# Editing a nanobody against UPF0102 protein BD821_101373

The target is UPF0102 protein BD821_101373 from Clostridium: MRSQKKALGYHGESLALNHLLLQGYDIIETNFLCKLGEIDIIARDDKYICFIEVKTRYGSHVCTALESITYSKTQKIKRVAKFYIQQNNLHKNFFRFDAIEILLNQYSTPKINLIKDAFRL

The starting nanobody, numbered sequentially rather than by an antibody scheme: EVQLVESGGGVVQPGGSLRLSCAASGFTISDYYLYWYRQAAGIERELIAAISTSGLTAYVDSVKGRFTISRDNSENTMYLQMNSLRAEDTGLYYCATKRFGSREPALEYWGQGTLVTVSS

The two are predicted to dock like this:
Amino acid sequence: MRSQKKALGYHGESLALNHLLLQGYDIIETNFLCKLGEIDIIARDDKYICFIEVKTRYGSHVCTALESITYSKTQKIKRVAKFYIQQNNLHKNFFRFDAIEILLNQYSTPKINLIKDAFRL
Amino acid sequence: EVQLVESGGGVVQPGGSLRLSCAASGFTISDYYLYWYRQAAGIERELIAAISTSGLTAYVDSVKGRFTISRDNSENTMYLQMNSLRAEDTGLYYCATKRFGSREPALEYWGQGTLVTVSS
């Protein structure tokens, strides 16, 4: 049996990519994986190289994307980002961490909330 | 000299298809993101489709599933395949490039547009 959570995640990431392209982001890489972890989307927004976390939710949950990103998760994302920067010699660039919250609903179109600079450091 | 030239517009019945072309000269499209916009009479120009340098595509909801943007870097041309056309698709269709990266020259070029008319 396939995981419904995994299928929901793939749908959410597809919606996120569509939204980012329409917002003028230059998609660099998707689903970057290394031994330290994973980053969902790496993209350029103007001068920033952005490390982007996609959170997909179903129903009418009131929790925001910021509330669902734990300190432990942010530390992991930062470690993976540092590895990516080092691997690609990007040290002289500007960096940002963004989040996309996608709210899926049975009776309405998905609501997509892009949060630039969702966490610092 | 930089130019974008759209072609392929015309009159078509609802449910029909058209393929638009956007030929670029004066620059190489391989390093640029490409866009299709449309403008109905009396309405602001709207973005409807985008394609990245690596071929990732994006569409607004009103055309998703019916329109397909593509690029052919060897011919320096991009395309918009338009299927299942509706009356509300009537308008002037423009191709454009968009500024990317802090170190590249800004290239915001527009064609003159190609007219698509969907009428019964």

Every structure and every change in binding described here comes from computation, and none has been measured.

## 1. Position 59

When tryptophan is introduced in place of the binder's Tyr59, predicted binding holds about steady. This CDR2 residue hydrogen-bonds to target Asn18 through its backbone, which either amino acid can do. Binder Gly101 gains a backbone hydrogen bond to target Asp26, without evident benefit. The starting design remains the parent, meaning the best design so far, from which the next candidate is made.

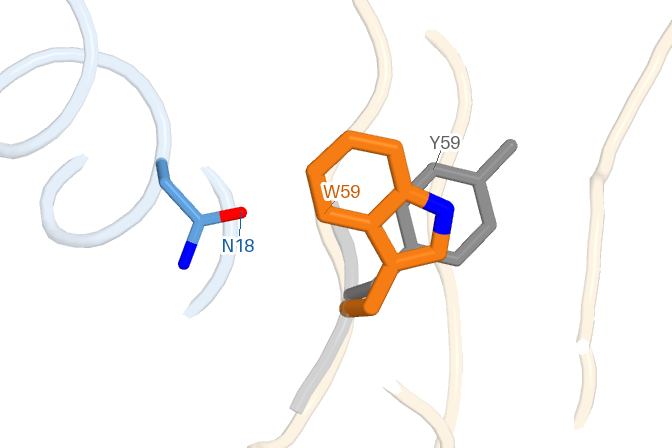
Tryptophan (new side chain, orange) in place of Tyr59 (old side chain, gray), beside Asn18 of the target (blue). Here and below, any dashes link polar atoms that lie close in one sampled model; the text counts only contacts that most of the models share.

## 2. Position 100

If the binder acquires valine in place of Phe100, the complex is predicted to be far less stable. The parent's CDR3 ring lies against target Asp26, whereas the candidate cannot be placed reliably on the target. A short, branched side chain may be unable to cover the same surface.

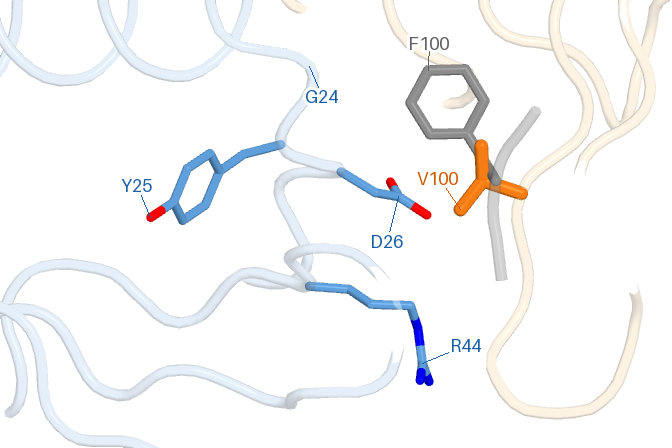
Valine in place of Phe100, overlaid on the parent's pose near target Gly24, Tyr25, Asp26 and Arg44.

## 3. Positions 58 and 101

The candidate with histidine in place of Ala58 and aspartate in place of Gly101 is predicted to bind far worse than the parent. Binder Ala58 sits against Asn18, Leu21 and Leu22 of a target helix, while binder Gly101 grazes target Arg44 and Asp46. No dependable pose emerges. Crowding at the helix and a stiffer, more acidic CDR3 are both possible causes.

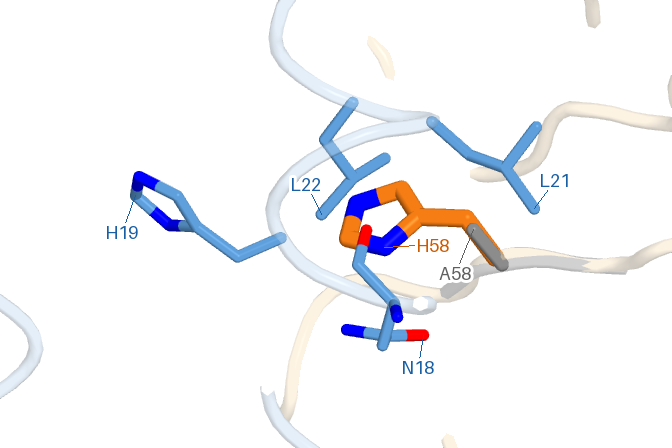
Histidine in place of Ala58, overlaid on the parent's pose near target Asn18, His19, Leu21 and Leu22.

## 4. Position 56

Methionine in place of the binder's Leu56 is roughly neutral for predicted affinity. Leucine touches target Leu21 and Ile27, and methionine keeps only the Ile27 contact. Another hydrophobic side chain of similar size seems acceptable in this part of CDR2, but with nothing gained, leucine stays.

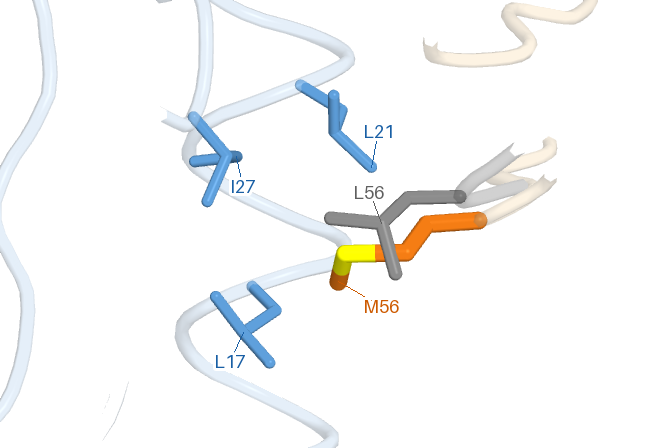
Methionine in place of Leu56, with target Leu17, Leu21 and Ile27.

## 5. Positions 100 and 102

The binder receives tyrosine in place of Phe100 and aspartate in place of Ser102, and its modelled grip tightens. Tyr100 keeps the contact with target Asp26, extends to Arg44, Asp45 and Asp46, and hydrogen-bonds to the backbone of target Gly24. Ser102 only brushes target Asp46 and Lys47, whereas Asp102 forms a salt bridge with target Arg44 and touches Asn93.

Elsewhere, binder Tyr33 gains a hydrogen bond to the backbone of target Leu21, and binder Arg103 meets target Lys92. A hydroxyl and a carboxylate plausibly suit this polar patch, though their contributions cannot be separated. Both edits are carried forward.

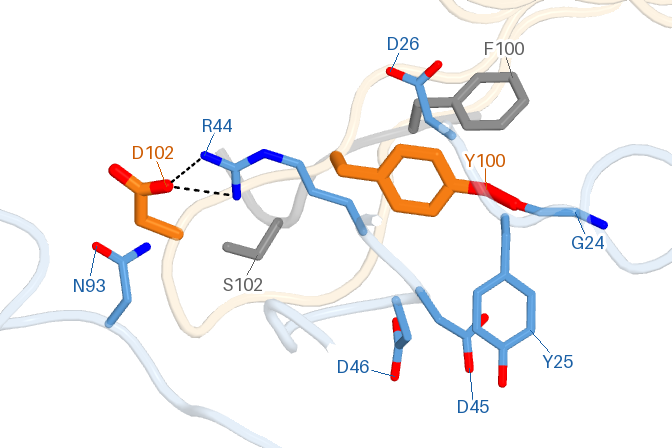
Tyrosine in place of Phe100 and aspartate in place of Ser102, with target residues including Gly24, Asp26, Arg44 and Asn93.

## 6. Position 58

When glycine is put in place of the parent's Ala58, predicted binding declines. Without the methyl group, contact with target Asn18, Leu21 and Leu22 becomes marginal. Binder Thr53 loses its hydrogen bond to target Asp26, and binder Tyr33 leaves target Gly24 and switches its hydrogen bond from the backbone of target Leu21 to that of Ile27. The methyl probably helps seat CDR2 on the helix.

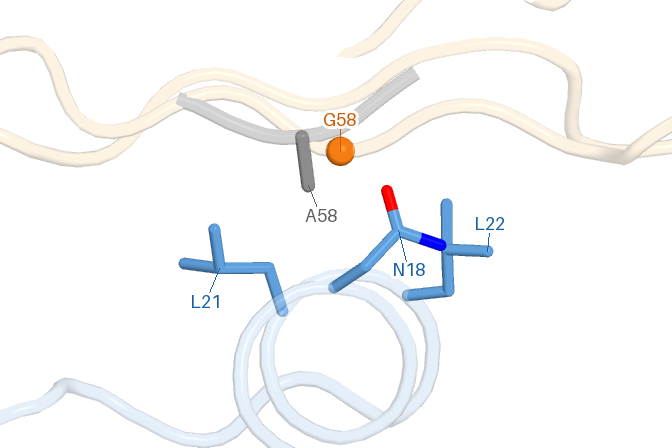
Glycine in place of Ala58, facing target Asn18, Leu21 and Leu22.

## 7. Positions 58 and 100

With tryptophan in place of the binder's Ala58 and asparagine in place of Tyr100, the complex is expected to be much less stable. The candidate has no trustworthy pose. Tryptophan may be too large to fit against the target helix, and asparagine lacks the ring that spans target Asp26 and Arg44 through Asp46. Either edit could be responsible.

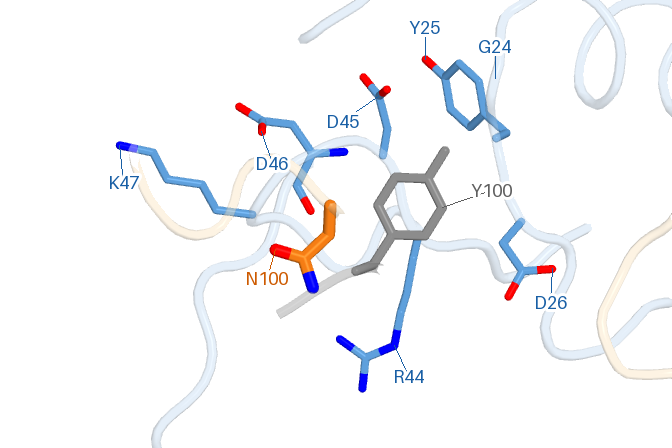
Asparagine in place of Tyr100, overlaid on the parent's pose near target Gly24 through Asp26 and Arg44 through Lys47.

## 8. Position 98

The candidate with histidine in place of Lys98 is a far worse predicted binder than the parent. This CDR3 lysine hardly reaches target Gly24, yet the candidate's placement on the target becomes uncertain. The contacts do not explain so large a loss, although a role in shaping the loop is conceivable.

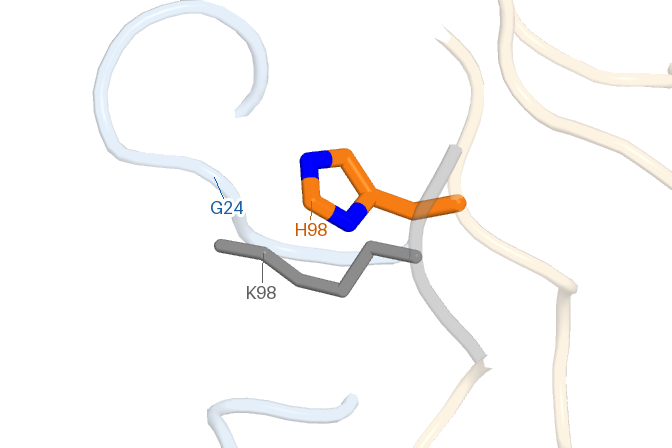
Histidine in place of Lys98, near target Gly24.

## 9. Positions 57 and 59

Glutamine in place of the binder's Thr57, together with histidine in place of Tyr59, reduces predicted affinity. Thr57 lightly touches target Asn18 and Leu21, and Gln57 skims only Asn18. The backbone hydrogen bond from position 59 to target Asn18 survives. These small differences neither account for the decline nor show which edit causes it.

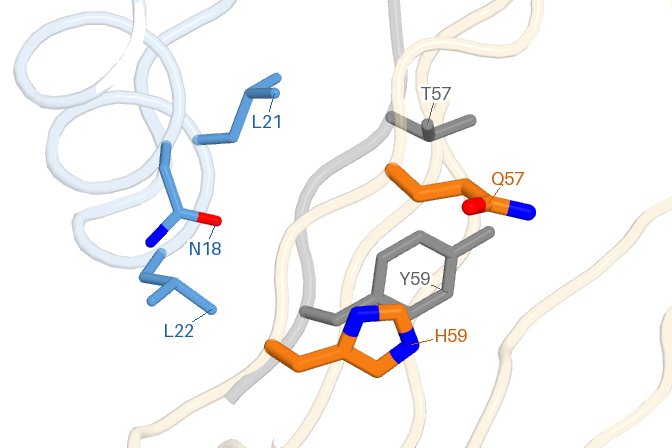
Glutamine in place of Thr57 and histidine in place of Tyr59, with target Asn18, Leu21 and Leu22.

## 10. Positions 100 and 101

The binder takes arginine in place of Tyr100 and lysine in place of Gly101, and its computed hold loosens. Arg100 touches target Gly24 and keeps the hydrogen bond to its backbone, but gives up the packing against target Asp26, Arg44, Asp45 and Asp46. Lys101, like the glycine, makes little contact.

Hydrogen bonds from binder Tyr33 to target Leu21 and from binder Thr53 to target Asp26 also disappear. The lost ring may matter, and nearby acidic residues evidently do not guarantee that added positive charges will find partners.

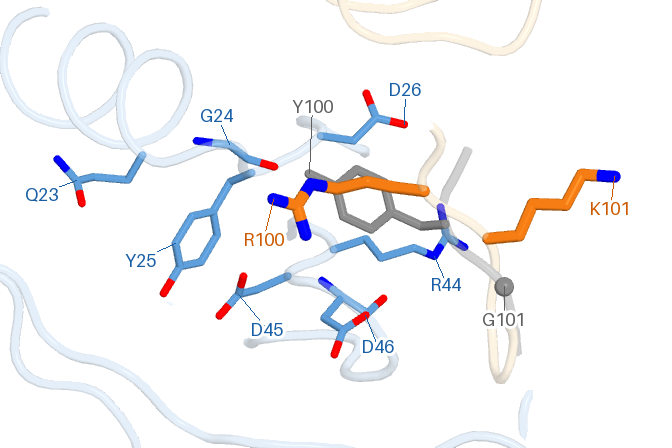
Arginine in place of Tyr100 and lysine in place of Gly101, with target residues including Gly24, Asp26, Arg44 and Asp46.

## 11. Position 103

When leucine stands in place of the parent's Arg103, predicted binding weakens. The arginine hydrogen-bonds to the backbone of target Lys92 and rests against Lys92 and Phe94. Leucine makes no lasting contact, probably because its side chain is shorter and cannot donate a hydrogen bond. Binder Thr53 also loses its bond to target Asp26.

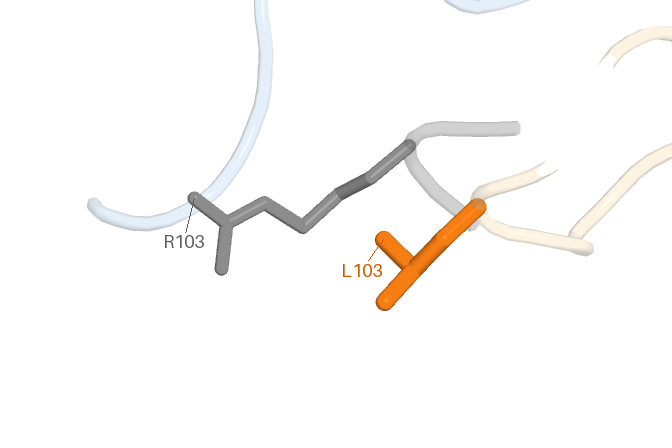
Leucine in place of Arg103, with the parent overlaid on the candidate's pose and no target residue near enough to draw.

## 12. Position 58

If the binder acquires glutamine in place of Ala58, the modelled complex is far less stable. The close fit against target Asn18, Leu21 and Leu22 gives way to an unresolved pose. This single edit suggests that there is little room at the helix, consistent with the paired edits involving histidine and tryptophan. Since glycine also falls short, alanine appears well matched to the space.

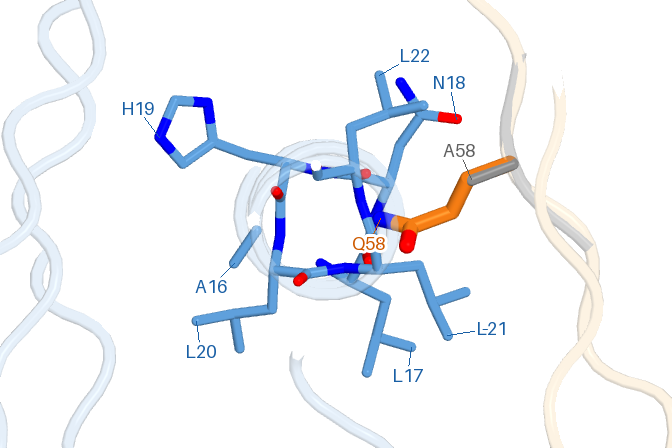
Glutamine in place of Ala58, overlaid on the parent's pose beside target Ala16 through Leu22.

## 13. Position 104

The candidate with phenylalanine in place of Glu104 is predicted to bind much more poorly than the parent. The glutamate has only glancing contact with target Asp46 and Lys47, and the candidate finds no convincing pose. Direct contacts leave this unexplained; exchanging a charge for a bulky ring might disturb CDR3.

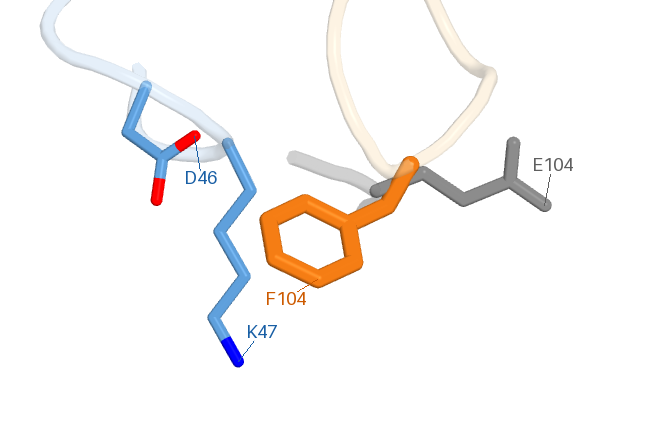
Phenylalanine in place of Glu104, near target Asp46 and Lys47.

## 14. Position 53

Arginine in place of the binder's Thr53 greatly enhances predicted affinity. Threonine touches target Asp26 and hydrogen-bonds to it through both backbone and side chain. Arginine forms a salt bridge with it, and this charge pairing is the likely source of the gain.

Binder Tyr33 shifts too, hydrogen-bonding to target Asp26 and the Ile27 backbone while losing its bond to target Leu21 and its packing against Gly24 and Tyr25. This candidate becomes the parent.

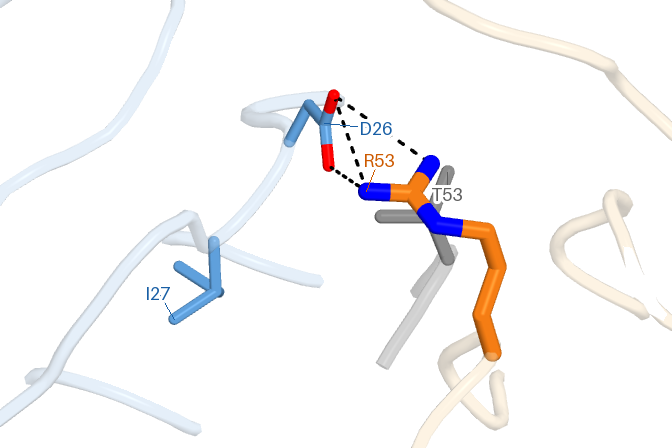
Arginine in place of Thr53, with target Asp26 and Ile27.

## 15. Position 53

The binder is given asparagine in place of Arg53, and its predicted grip loosens sharply. The salt bridge to target Asp26 vanishes, Asn53 makes no persistent contact, and binder Tyr100 loses its hydrogen bond to target Gly24. Polarity alone seems insufficient here, which supports a role for arginine's charge and reach.

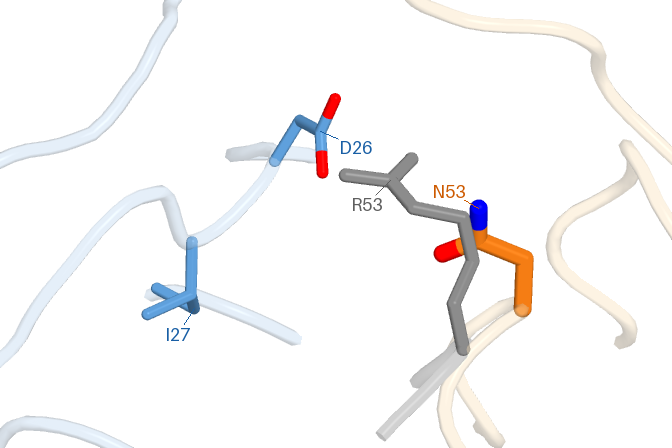
Asparagine in place of Arg53, with target Asp26 and Ile27.

## 16. Position 33

When methionine is introduced in place of the parent's Tyr33, predicted binding improves. This CDR1 tyrosine lies against target Leu21 and Asp26 and hydrogen-bonds to Asp26 and the Ile27 backbone. Methionine keeps only the packing against Asp26.

However, binder Ala50 now meets target Leu21, and binder Tyr100 gains packing against target Arg44 and Asp45. A slimmer, flexible side chain may let its neighbors settle closer, outweighing the lost hydrogen bonds. The edit is carried forward.

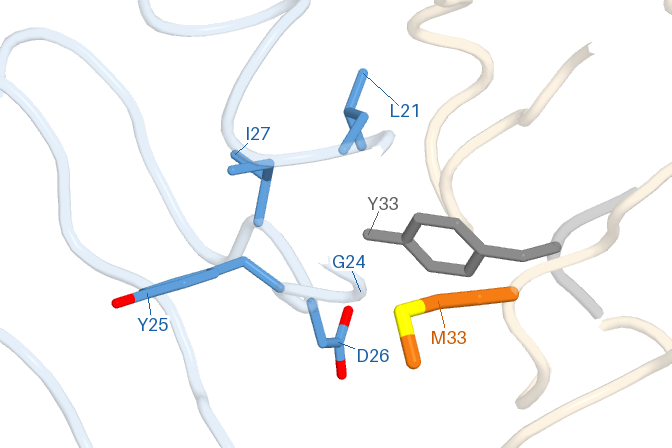
Methionine in place of Tyr33, with target Leu21 and Gly24 through Ile27.

## 17. Position 35

With glutamine in place of the binder's Tyr35, the complex is expected to be less stable. Tyrosine only grazes target Leu21 and Gly24, and glutamine only Gly24. Binder Met33 gains contact with target Gly24 and Tyr25, as does binder Asp102 with target Asn93, so the contacts offer no clear reason for the decline. Tyrosine stays.

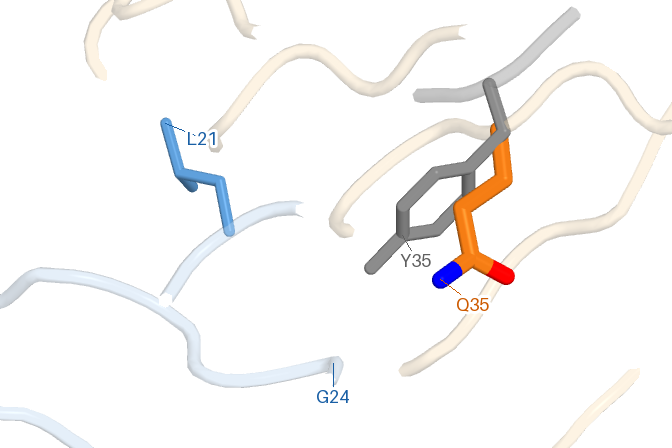
Glutamine in place of Tyr35, near target Leu21 and Gly24.

## What this target wants from a binder

The best design is candidate 16, which carries Met33, Arg53, Tyr100 and Asp102. It is predicted to bind far better than the starting design, and its interface is modelled with confidence.

Its sequence is: EVQLVESGGGVVQPGGSLRLSCAASGFTISDYMLYWYRQAAGIERELIAAISRSGLTAYVDSVKGRFTISRDNSENTMYLQMNSLRAEDTGLYYCATKRYGDREPALEYWGQGTLVTVSS

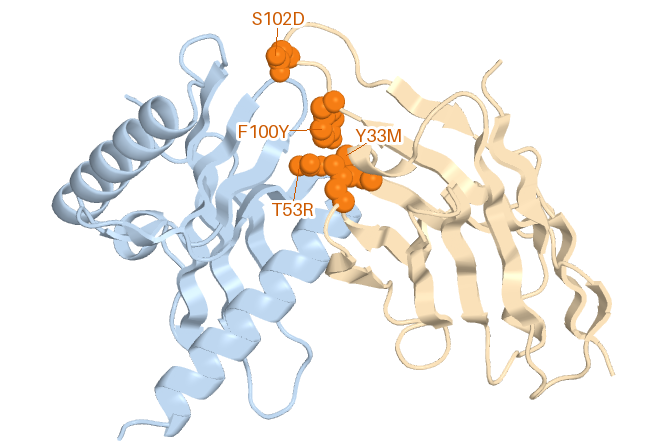
The whole final complex, with the target pale blue, the binder pale orange and the side chains that differ from the start as orange spheres.

On the target's charged patch, the predictions favor specifically placed opposite charges: binder Arg53 for target Asp26, and binder Asp102 for target Arg44. They also favor an aromatic ring at binder position 100, where tyrosine spans both of those target residues and bonds to the Gly24 backbone. The benefit of Tyr100 and Asp102 over the starting residues is seen only as a pair.

Around the target helix, the predictions favor close hydrophobic packing, with alanine at binder position 58 and methionine over tyrosine at 33. Binder Leu47 and Ala50 meet target Leu22 and Leu21, respectively. Leucine or methionine serves at binder position 56, against target Ile27, and tyrosine or tryptophan at 59, whose backbone bonds to target Asn18.

The predictions disfavor glycine or bulky residues at binder position 58, valine at 100, asparagine at 53 and leucine at 103. They also favor keeping binder Tyr35, Lys98 and Glu104: these residues scarcely touch the target, yet the replacement tried at each weakens predicted binding.